Scientist: How does the starting antibody Fv sit on its target, the Halobacterial output domain-containing protein?

Target: MGEDTQASDGHGSDLTTIHFQRAYDWSATPPSIATVTALGTVTGIDPTELAIELETTLYDHVDPDALDGLVRDQKPEQVTVSFTFDRYRILFEGDELTVRSHDR

Starting design: VH: QVQLQESGPGLVKPSQTLSLTCSFSGFSLSAPGAGVGWIRQPSGKGLEWLAHIWWDDKKDYNPSLKSRLTISKDTSKNQVSLKITSVTAADTAVYFCAHYELLYLKLSYWGQGTLVTVSS VL: DIQMTQSTSSLSASVGDRVTITCRASQSINNYLNWYQQKPGKAVKLLIYYGKNLQSGVPSRFSGSGSGTDYTLTISSLQQEDFATYFCQQSYSLSPTFGQGTKLEIK

Backbone model:
Amino acid sequence: MGEDTQASDGHGSDLTTIHFQRAYDWSATPPSIATVTALGTVTGIDPTELAIELETTLYDHVDPDALDGLVRDQKPEQVTVSFTFDRYRILFEGDELTVRSHDR
Amino acid sequence: QVQLQESGPGLVKPSQTLSLTCSFSGFSLSAPGAGVGWIRQPSGKGLEWLAHIWWDDKKDYNPSLKSRLTISKDTSKNQVSLKITSVTAADTAVYFCAHYELLYLKLSYWGQGTLVTVSS
Amino acid sequence: DIQMTQSTSSLSASVGDRVTITCRASQSINNYLNWYQQKPGKAVKLLIYYGKNLQSGVPSRFSGSGSGTDYTLTISSLQQEDFATYFCQQSYSLSPTFGQGTKLEIK
């Protein structure tokens, strides 16, 4: 019986909705830049205008230099990094960046 | 090592078009998040931003000068060009190009500048 | 446009002094403020970005502070090579604007 009635707050969220998922070479593309450009793709806003249009920046949510160090310098299978940016959840697993809806 | 070098005509007559070239190394304008900006400084005065161009070819211009400015890039040559039409003595300045970074919107590395004099 | 004001155009100091340079924005800029150093005949150098972050290669005697509309560059112990003109710049809007500059001179 595939019970799909659990509309928990986390269940009813857009956490299951993936807006963007892509593999990267973190030595070629900093995770911080990948995040901003991925958000540009998801929102349809030019990355250079994200701060103005969303009234928030990556730095308001995570230190970009620390994010870059953490994702690039760790063994991919041992570290997962996740944080919330505006209405989105940003997830780093191995060489992949995922952007999904944040729970309402 | 990020390096930028401006080149320009030195002297331009009023009403002519001023053309400037920024040659750079140590980064690529094809890399996401990279940009190049142009800033000028009249003698004894402050810094005035003119324009910048991003890796995705998005361009922004100083609104007070926008009708006279054209910025373009040649990514394969690592060059950015700026044209200013209908120049006057008010356009006499040292012109700088700089590496512009998407994160923090900062001008992280600058060229040494090139003087342009507009004189009849 | 966001107007940036450096109320002090010139400041005299001696080697070893603690120096403070101020910058005021015409509206809140939420820490989107950068500091630059200009010396004659040299490329302009970025010192501080996003209010307080030290650019790579800049000595730790430089620091930035402030919030909202009021920002400060501090040099904790002035060195001979620090005599220069200092500019603030807002990066809050896509049309960056600069303060008029503060020239730091030998006393």
């Amino acid at each position: 019986m595939g019970e799909d009635t659990q509309a928990s707050d986390g269940h009813g969220s857009d956490l299951t909705t993936i807006h963007f998922q892509r593999a990267y070479d973190w030595s070629a593309t900093p995770p911080s830049i990948a995040t901003v450009t991925a958000l540009g793709t998801v929102t349809g806003i030019d990355p250079t205008e994200l701060a103005i249009e969303l009234e928030t920046t990556l730095y308001d949510h995570v230190d970009p230099d620390a994010l870059d160090g953490l994702v690039r310098d760790q063994k991919p299978e041992q570290v997962t990094v996740s944080f919330t940016f505006d209405r989105y959840r940003i997830l780093f697993e191995g060489d992949e960046l995922t952007v999904r809806s944040h729970d309402r | 090592q990020v390096q930028l070098q401006e080149s320009g005509p030195g002297l331009v007559k009023p009403s002519q078009t001023l053309s400037l070239t920024c040659s750079f190394s140590g980064f690529s304008l094809s890399a996401p998040g990279a940009g190049v900006g142009w800033i000028r400084q009249p003698s004894g005065k402050g810094l005035e931003w003119l324009a910048h161009i991003w890796w995705d070819d998005k361009k922004d211009y100083n609104p007070s000068l926008k009708s006279r400015l054209t910025i373009s890039k040649d990514t394969s040559k690592n060059q950015v060009s700026l044209k200013i039409t209908s120049v006057t003595a008010a356009d006499t300045a040292v012109y700088f190009c700089a590496h512009y970074e998407l994160l923090y919107l900062k001008l992280s590395y600058w060229g040494q500048g090139t003087l342009v004099t507009v004189s009849s | 446009d966001i107007q940036m004001t450096q109320s002090t155009s010139s400041l005299s100091a001696s080697v070893g002094d603690r120096v403070t340079i101020t910058c005021r924005a015409s509206q809140s800029i939420n820490n989107y403020l950068n500091w630059y150093q200009q010396k004659p005949g040299k490329a302009v150098k970025l010192l501080i970005y996003y209010g307080k972050n030290l650019q790579s290669g800049v000595p730790s005697r430089f620091s930035g502070s402030g919030s909202g509309t009021d920002y400060t560059l501090t040099i904790s112990s002035l060195q001979q090579e620090d005599f220069a003109t200092y500019f603030c710049q807002q990066s809050y809007s896509l049309s960056p604007t600069f303060g008029q500059g503060t020239k730091l001179e030998i006393k």

Colleague: Every structure and outcome here is computed rather than measured. Numbering is sequential along each chain.

In CDR-H2, heavy W54 rests on target T48, heavy W55 on target T37 and P47, and heavy K58 forms a salt bridge with target E49. Heavy D56 and D60 lie near the like charges of target D46 and E49, respectively. In CDR-H3, heavy L102 meets target V36, P47 and T48, heavy L103 meets target I33, and heavy Y104 covers target Y59 and P64. Light Y32, Y49 and N53 hydrogen-bond to target T57, D65 and Y59, respectively.

Scientist: How would you characterise the outcome of K to Y at heavy position 58?

Colleague: Predicted binding is impaired. The lysine lies against target D46 and E49, pairing with the latter, while the tyrosine cannot be placed reliably. Losing a positive charge beside these acids probably hurts. The starting design remains the baseline.

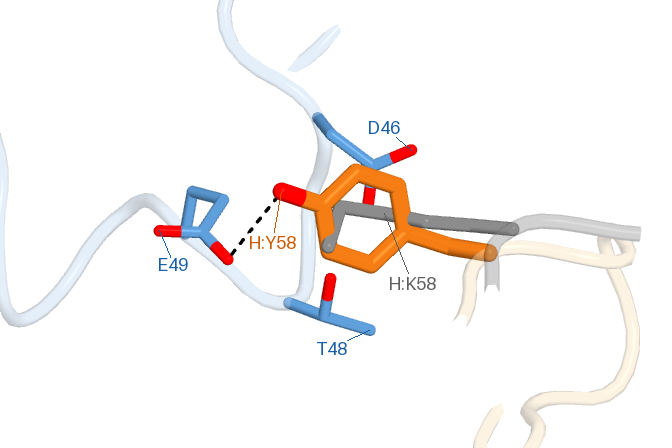
K to Y at heavy position 58, with the old side chain gray, the new one orange, and target D46, T48 and E49 blue. Here and below, any dashes link polar atoms that lie close in one sampled model; the text goes by what most predictions agree on, which may be fewer bonds.

Scientist: Is the candidate with D to N at heavy position 56 predicted to be the better binder?

Colleague: Yes, predicted better. The aspartate faces another negative charge in target D46, whereas the similarly sized, neutral asparagine hydrogen-bonds to it. Trading repulsion for attraction plausibly explains the gain, although light Y49 loses its bond to target D65. This candidate becomes the baseline.

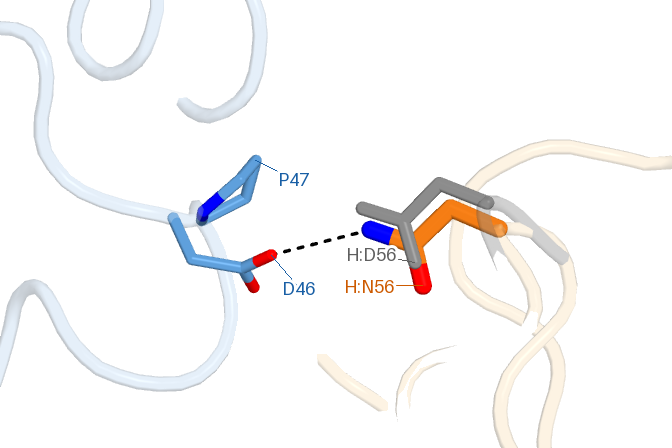
D to N at heavy position 56, with target D46 and P47.

Scientist: Would swapping the baseline for the candidate with L to S at heavy position 103 improve our hit?

Colleague: No, a large predicted setback. The leucine sits against S32 and I33 on a target helix, and the serine's placement is uncertain. A small polar side chain probably cannot cover that partly hydrophobic surface. Leucine stays.

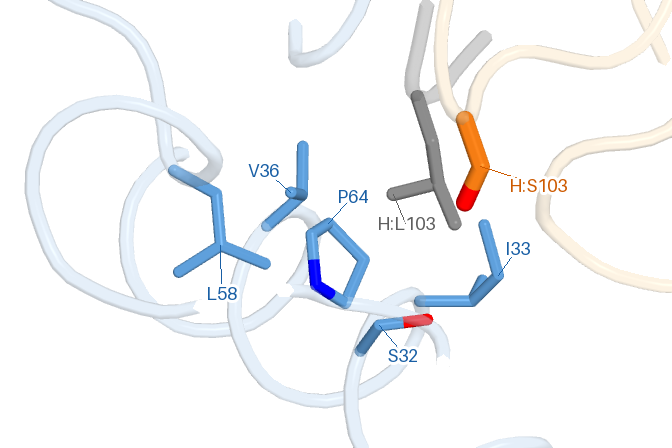
L to S at heavy position 103, with target S32, I33, V36, L58 and P64.

Scientist: True or false: W to H at heavy position 55 makes a weaker binder.

Colleague: True, it is predicted to be much weaker. Tryptophan lays its broad ring against target T37 and P47, while histidine has no well-defined position. Its smaller, more polar ring seems a poor replacement, and the baseline holds.

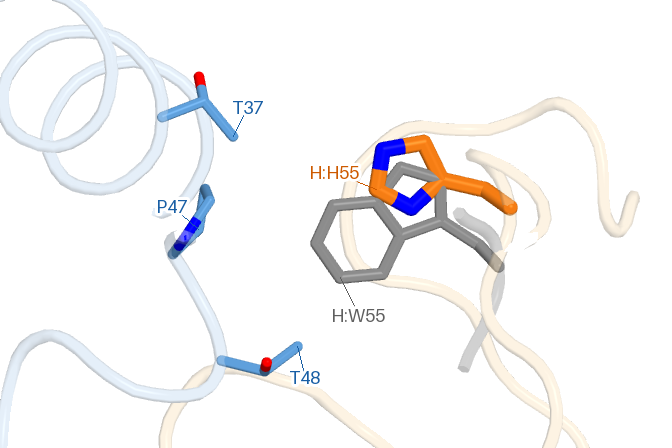
W to H at heavy position 55, with target T37, P47 and T48.

Scientist: Tell me whether Y to T at light position 92 gains or loses affinity.

Colleague: It gains predicted affinity. This CDR-L3 tyrosine only grazes target I52, and threonine makes no consistent contact. Elsewhere, light Y49 regains its hydrogen bond to target D65, while light Y50 loses one to target D60. That exchange does not clearly explain the gain. The substitution joins heavy N56 in the baseline.

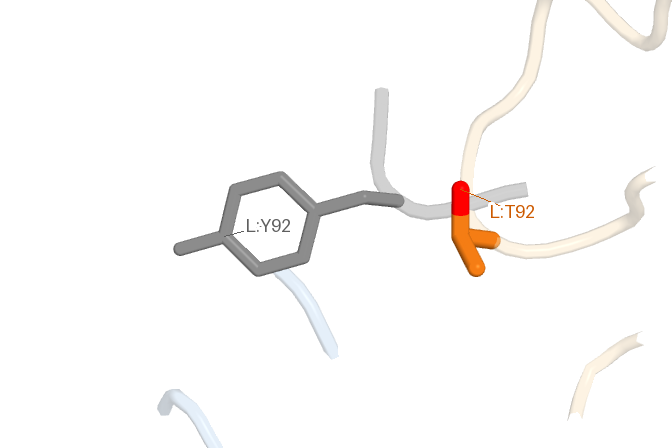
Y to T at light position 92, with no target residue near enough to be drawn.

Scientist: Consider K to D at heavy position 58. Does it raise, lower or preserve binding?

Colleague: It lowers predicted binding sharply. Aspartate hydrogen-bonds to target T48, but gives up the salt bridge to target E49 and puts negative charge beside target D46. Heavy W55 also leaves target P47, and the bonds from heavy N56 to target D46 and light Y49 to target D65 disappear. Repulsion likely adds to the cost of removing lysine, which we keep.

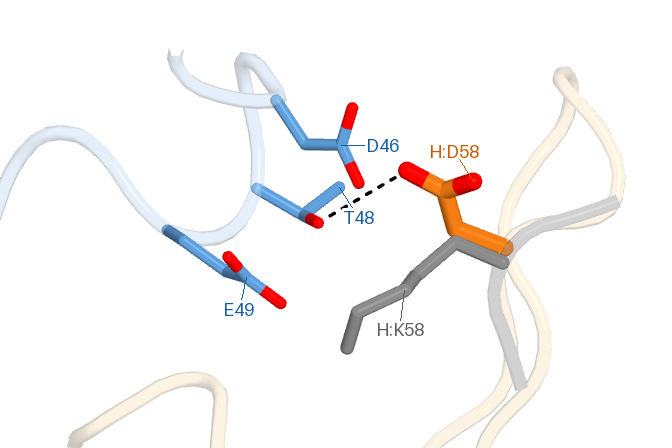
K to D at heavy position 58, with target D46, T48 and E49.

Scientist: Characterise the outcome of Y to R at light position 32.

Colleague: Predicted binding improves. The CDR-L1 tyrosine touches target T57 and hydrogen-bonds to it. Arginine keeps the touch, drops that bond and forms a salt bridge with target D60, which plausibly suits this acidic surface better. Heavy P32 also reaches target I33, and heavy L103 reaches target V36 and P64, though light Y49 lets go of target D65. Light R32 is carried forward.

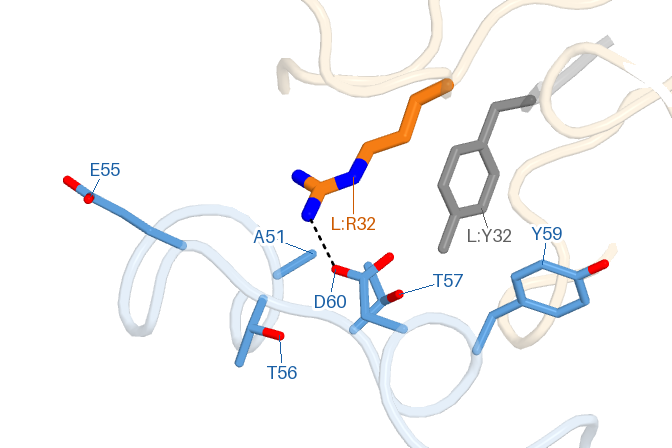
Y to R at light position 32, with target residues including T57, Y59 and D60.

Scientist: Is the candidate with W to N at heavy position 55 expected to bind better?

Colleague: No, it is predicted to be far worse. In this baseline the tryptophan covers target P47 and T48, while asparagine holds no lasting contact. The contacts just gained by heavy P32 and L103 vanish, although heavy L102 reaches target V36 and light Y49 bonds to target D65. Together with histidine, this suggests a need for a large nonpolar face. Tryptophan stays.

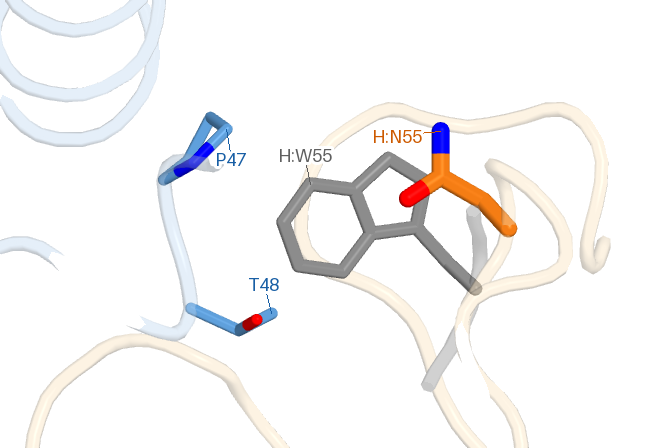
W to N at heavy position 55, with target P47 and T48.

Scientist: Would adopting W to Y at heavy position 54 improve on the baseline?

Colleague: No, it is predicted to be a lateral change. Either ring rests on target T48, so tyrosine appears to supply enough aromatic surface for the same job. The baseline keeps tryptophan.

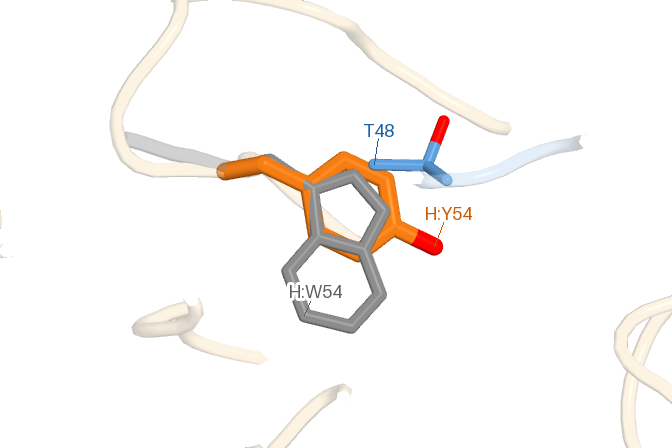
W to Y at heavy position 54, with target T48.

Scientist: True or false: L to S at heavy position 102 weakens binding.

Colleague: True, modelled binding becomes far weaker. Leucine presses against target T48, which serine hardly reaches. Heavy P32 also loses target I33, and heavy L103 loses target I33 and V36. The leucine may therefore support its neighbours as well as making its own contact, and it is retained.

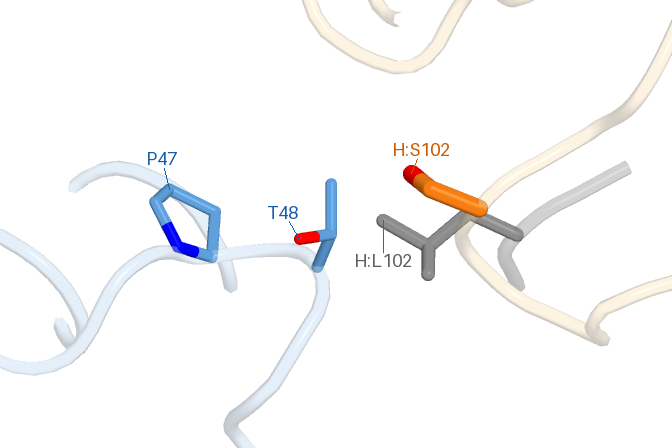
L to S at heavy position 102, with target P47 and T48.

Scientist: Does the candidate with Y to H at heavy position 104 gain or lose affinity?

Colleague: It loses predicted affinity. Tyrosine lies against target Y59 and P64 and hydrogen-bonds to target D63 and D65, including the latter's backbone. Histidine keeps only target Y59, and heavy L103 slips off target P64. These losses, with nothing gained in return, may account for the decline. The baseline is unchanged.

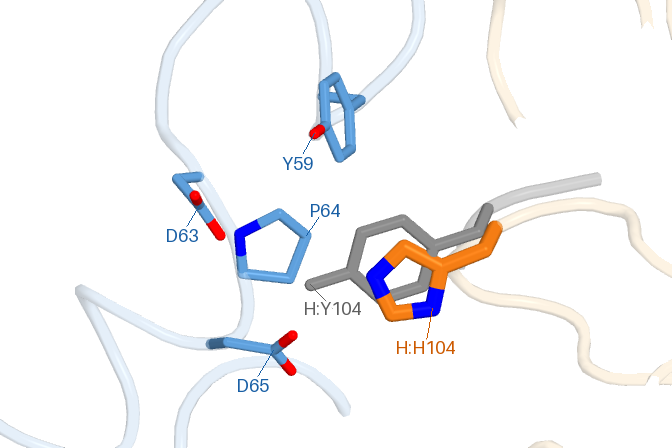
Y to H at heavy position 104, with target Y59, D63, P64 and D65.

Scientist: Consider Y to S at heavy position 104. Is binding raised, lowered or preserved?

Colleague: Roughly preserved, in the prediction. Serine also keeps only target Y59, so the tyrosine's hydrogen bonds look dispensable. This time heavy L103 stays on target P64, heavy W55 gains target T37, and heavy L102 gains target I33 and V36. Against that, heavy P32 leaves target I33 and light N53 loses its bond to target Y59. Repacking may compensate here in a way it does not with histidine. Tyrosine remains in the baseline.

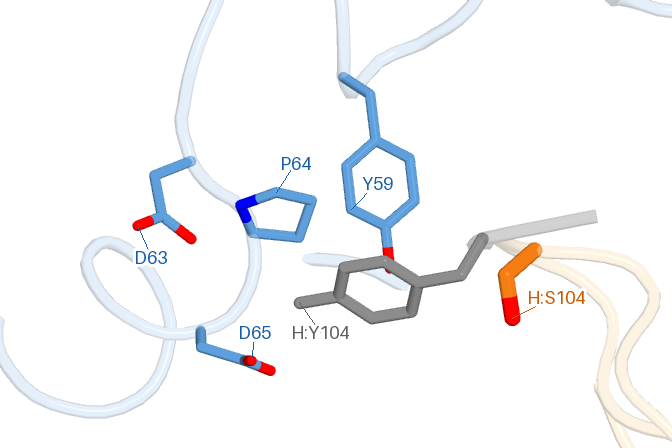
Y to S at heavy position 104, with target Y59, D63, P64 and D65.

Scientist: What is the binding outcome of S to M at light position 93?

Colleague: Predicted binding is essentially unchanged. Both side chains merely brush target I52 from CDR-L3, so methionine's extra length seems to find no useful surface. The substitution is not kept.

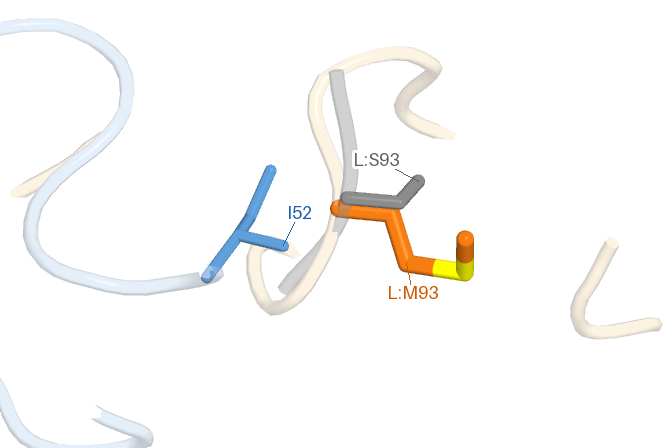
S to M at light position 93, with target I52.

Scientist: Is N to W at heavy position 56 predicted to give the better binder?

Colleague: No, predicted worse. Tryptophan leans on target P47 but forfeits the asparagine's hydrogen bond to target D46. Other contacts shift too: heavy P32 moves from target I33 to T29, and heavy W55 from target T48 to T37. Heavy K58 gains a salt bridge to target D46 but no longer lies snugly against target E49. A compact polar group apparently fits better, so asparagine stays.

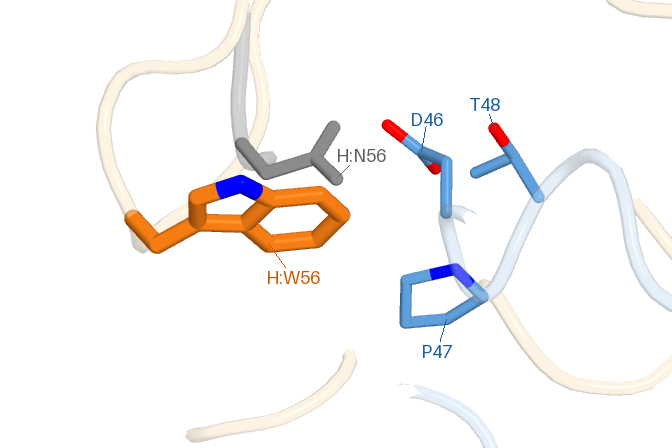
N to W at heavy position 56, with target D46, P47 and T48.

Scientist: Would replacing the baseline with the candidate carrying L to Y at heavy position 102 improve our hit?

Colleague: No, a predicted setback. Leucine contacts target T48, whereas tyrosine spans target V36, P47 and T48 and hydrogen-bonds to the backbone of target P47. The contacts do not explain this result, and they show that touching more of the target need not help. Leucine is kept.

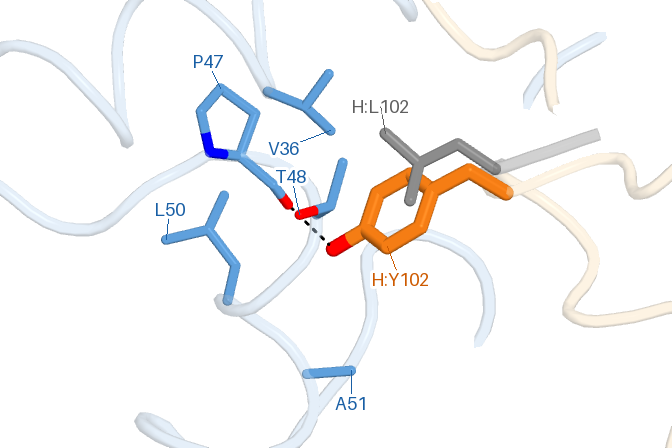
L to Y at heavy position 102, with target V36, P47, T48, L50 and A51.

Scientist: Which candidate ranks best overall?

Colleague: The one combining D to N at heavy position 56, Y to T at light position 92 and Y to R at light position 32. It is predicted to bind far better than the start, and its interface is modelled with confidence.

Final design: VH: QVQLQESGPGLVKPSQTLSLTCSFSGFSLSAPGAGVGWIRQPSGKGLEWLAHIWWNDKKDYNPSLKSRLTISKDTSKNQVSLKITSVTAADTAVYFCAHYELLYLKLSYWGQGTLVTVSS VL: DIQMTQSTSSLSASVGDRVTITCRASQSINNRLNWYQQKPGKAVKLLIYYGKNLQSGVPSRFSGSGSGTDYTLTISSLQQEDFATYFCQQSTSLSPTFGQGTKLEIK

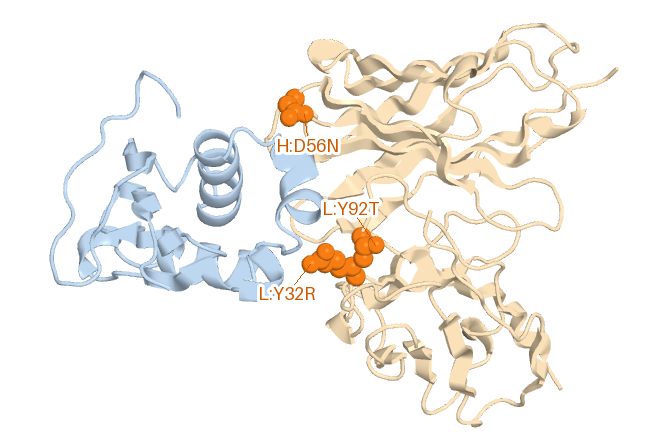
The whole final complex, with the target pale blue, the binder pale orange, and heavy N56, light R32 and light T92 as orange spheres.

Scientist: So what does this target want from a binder?

Colleague: The predictions favor hydrophobic packing flanked by partners for the target's acids. Heavy W55, L102 and L103 carry that packing, over target I33, V36, P47, T48 and P64. Among the residues tried, tryptophan is preferred at heavy 55 and leucine at heavy 102 and 103. Around them, the predictions favor positive charges at heavy 58 and light 32, facing target E49 and D60, and a small neutral hydrogen-bonding group at heavy 56, facing target D46. Threonine is preferred to tyrosine at light 92, for unclear reasons.

There is some freedom: heavy 54 tolerates tyrosine, light 93 methionine, and heavy 104 serine, though histidine there fares worse. The predictions argue against acids at heavy 56 or 58, removing the charge at heavy 58, smaller polar side chains at heavy 55, 102 or 103, and bulky aromatics at heavy 56 or 102.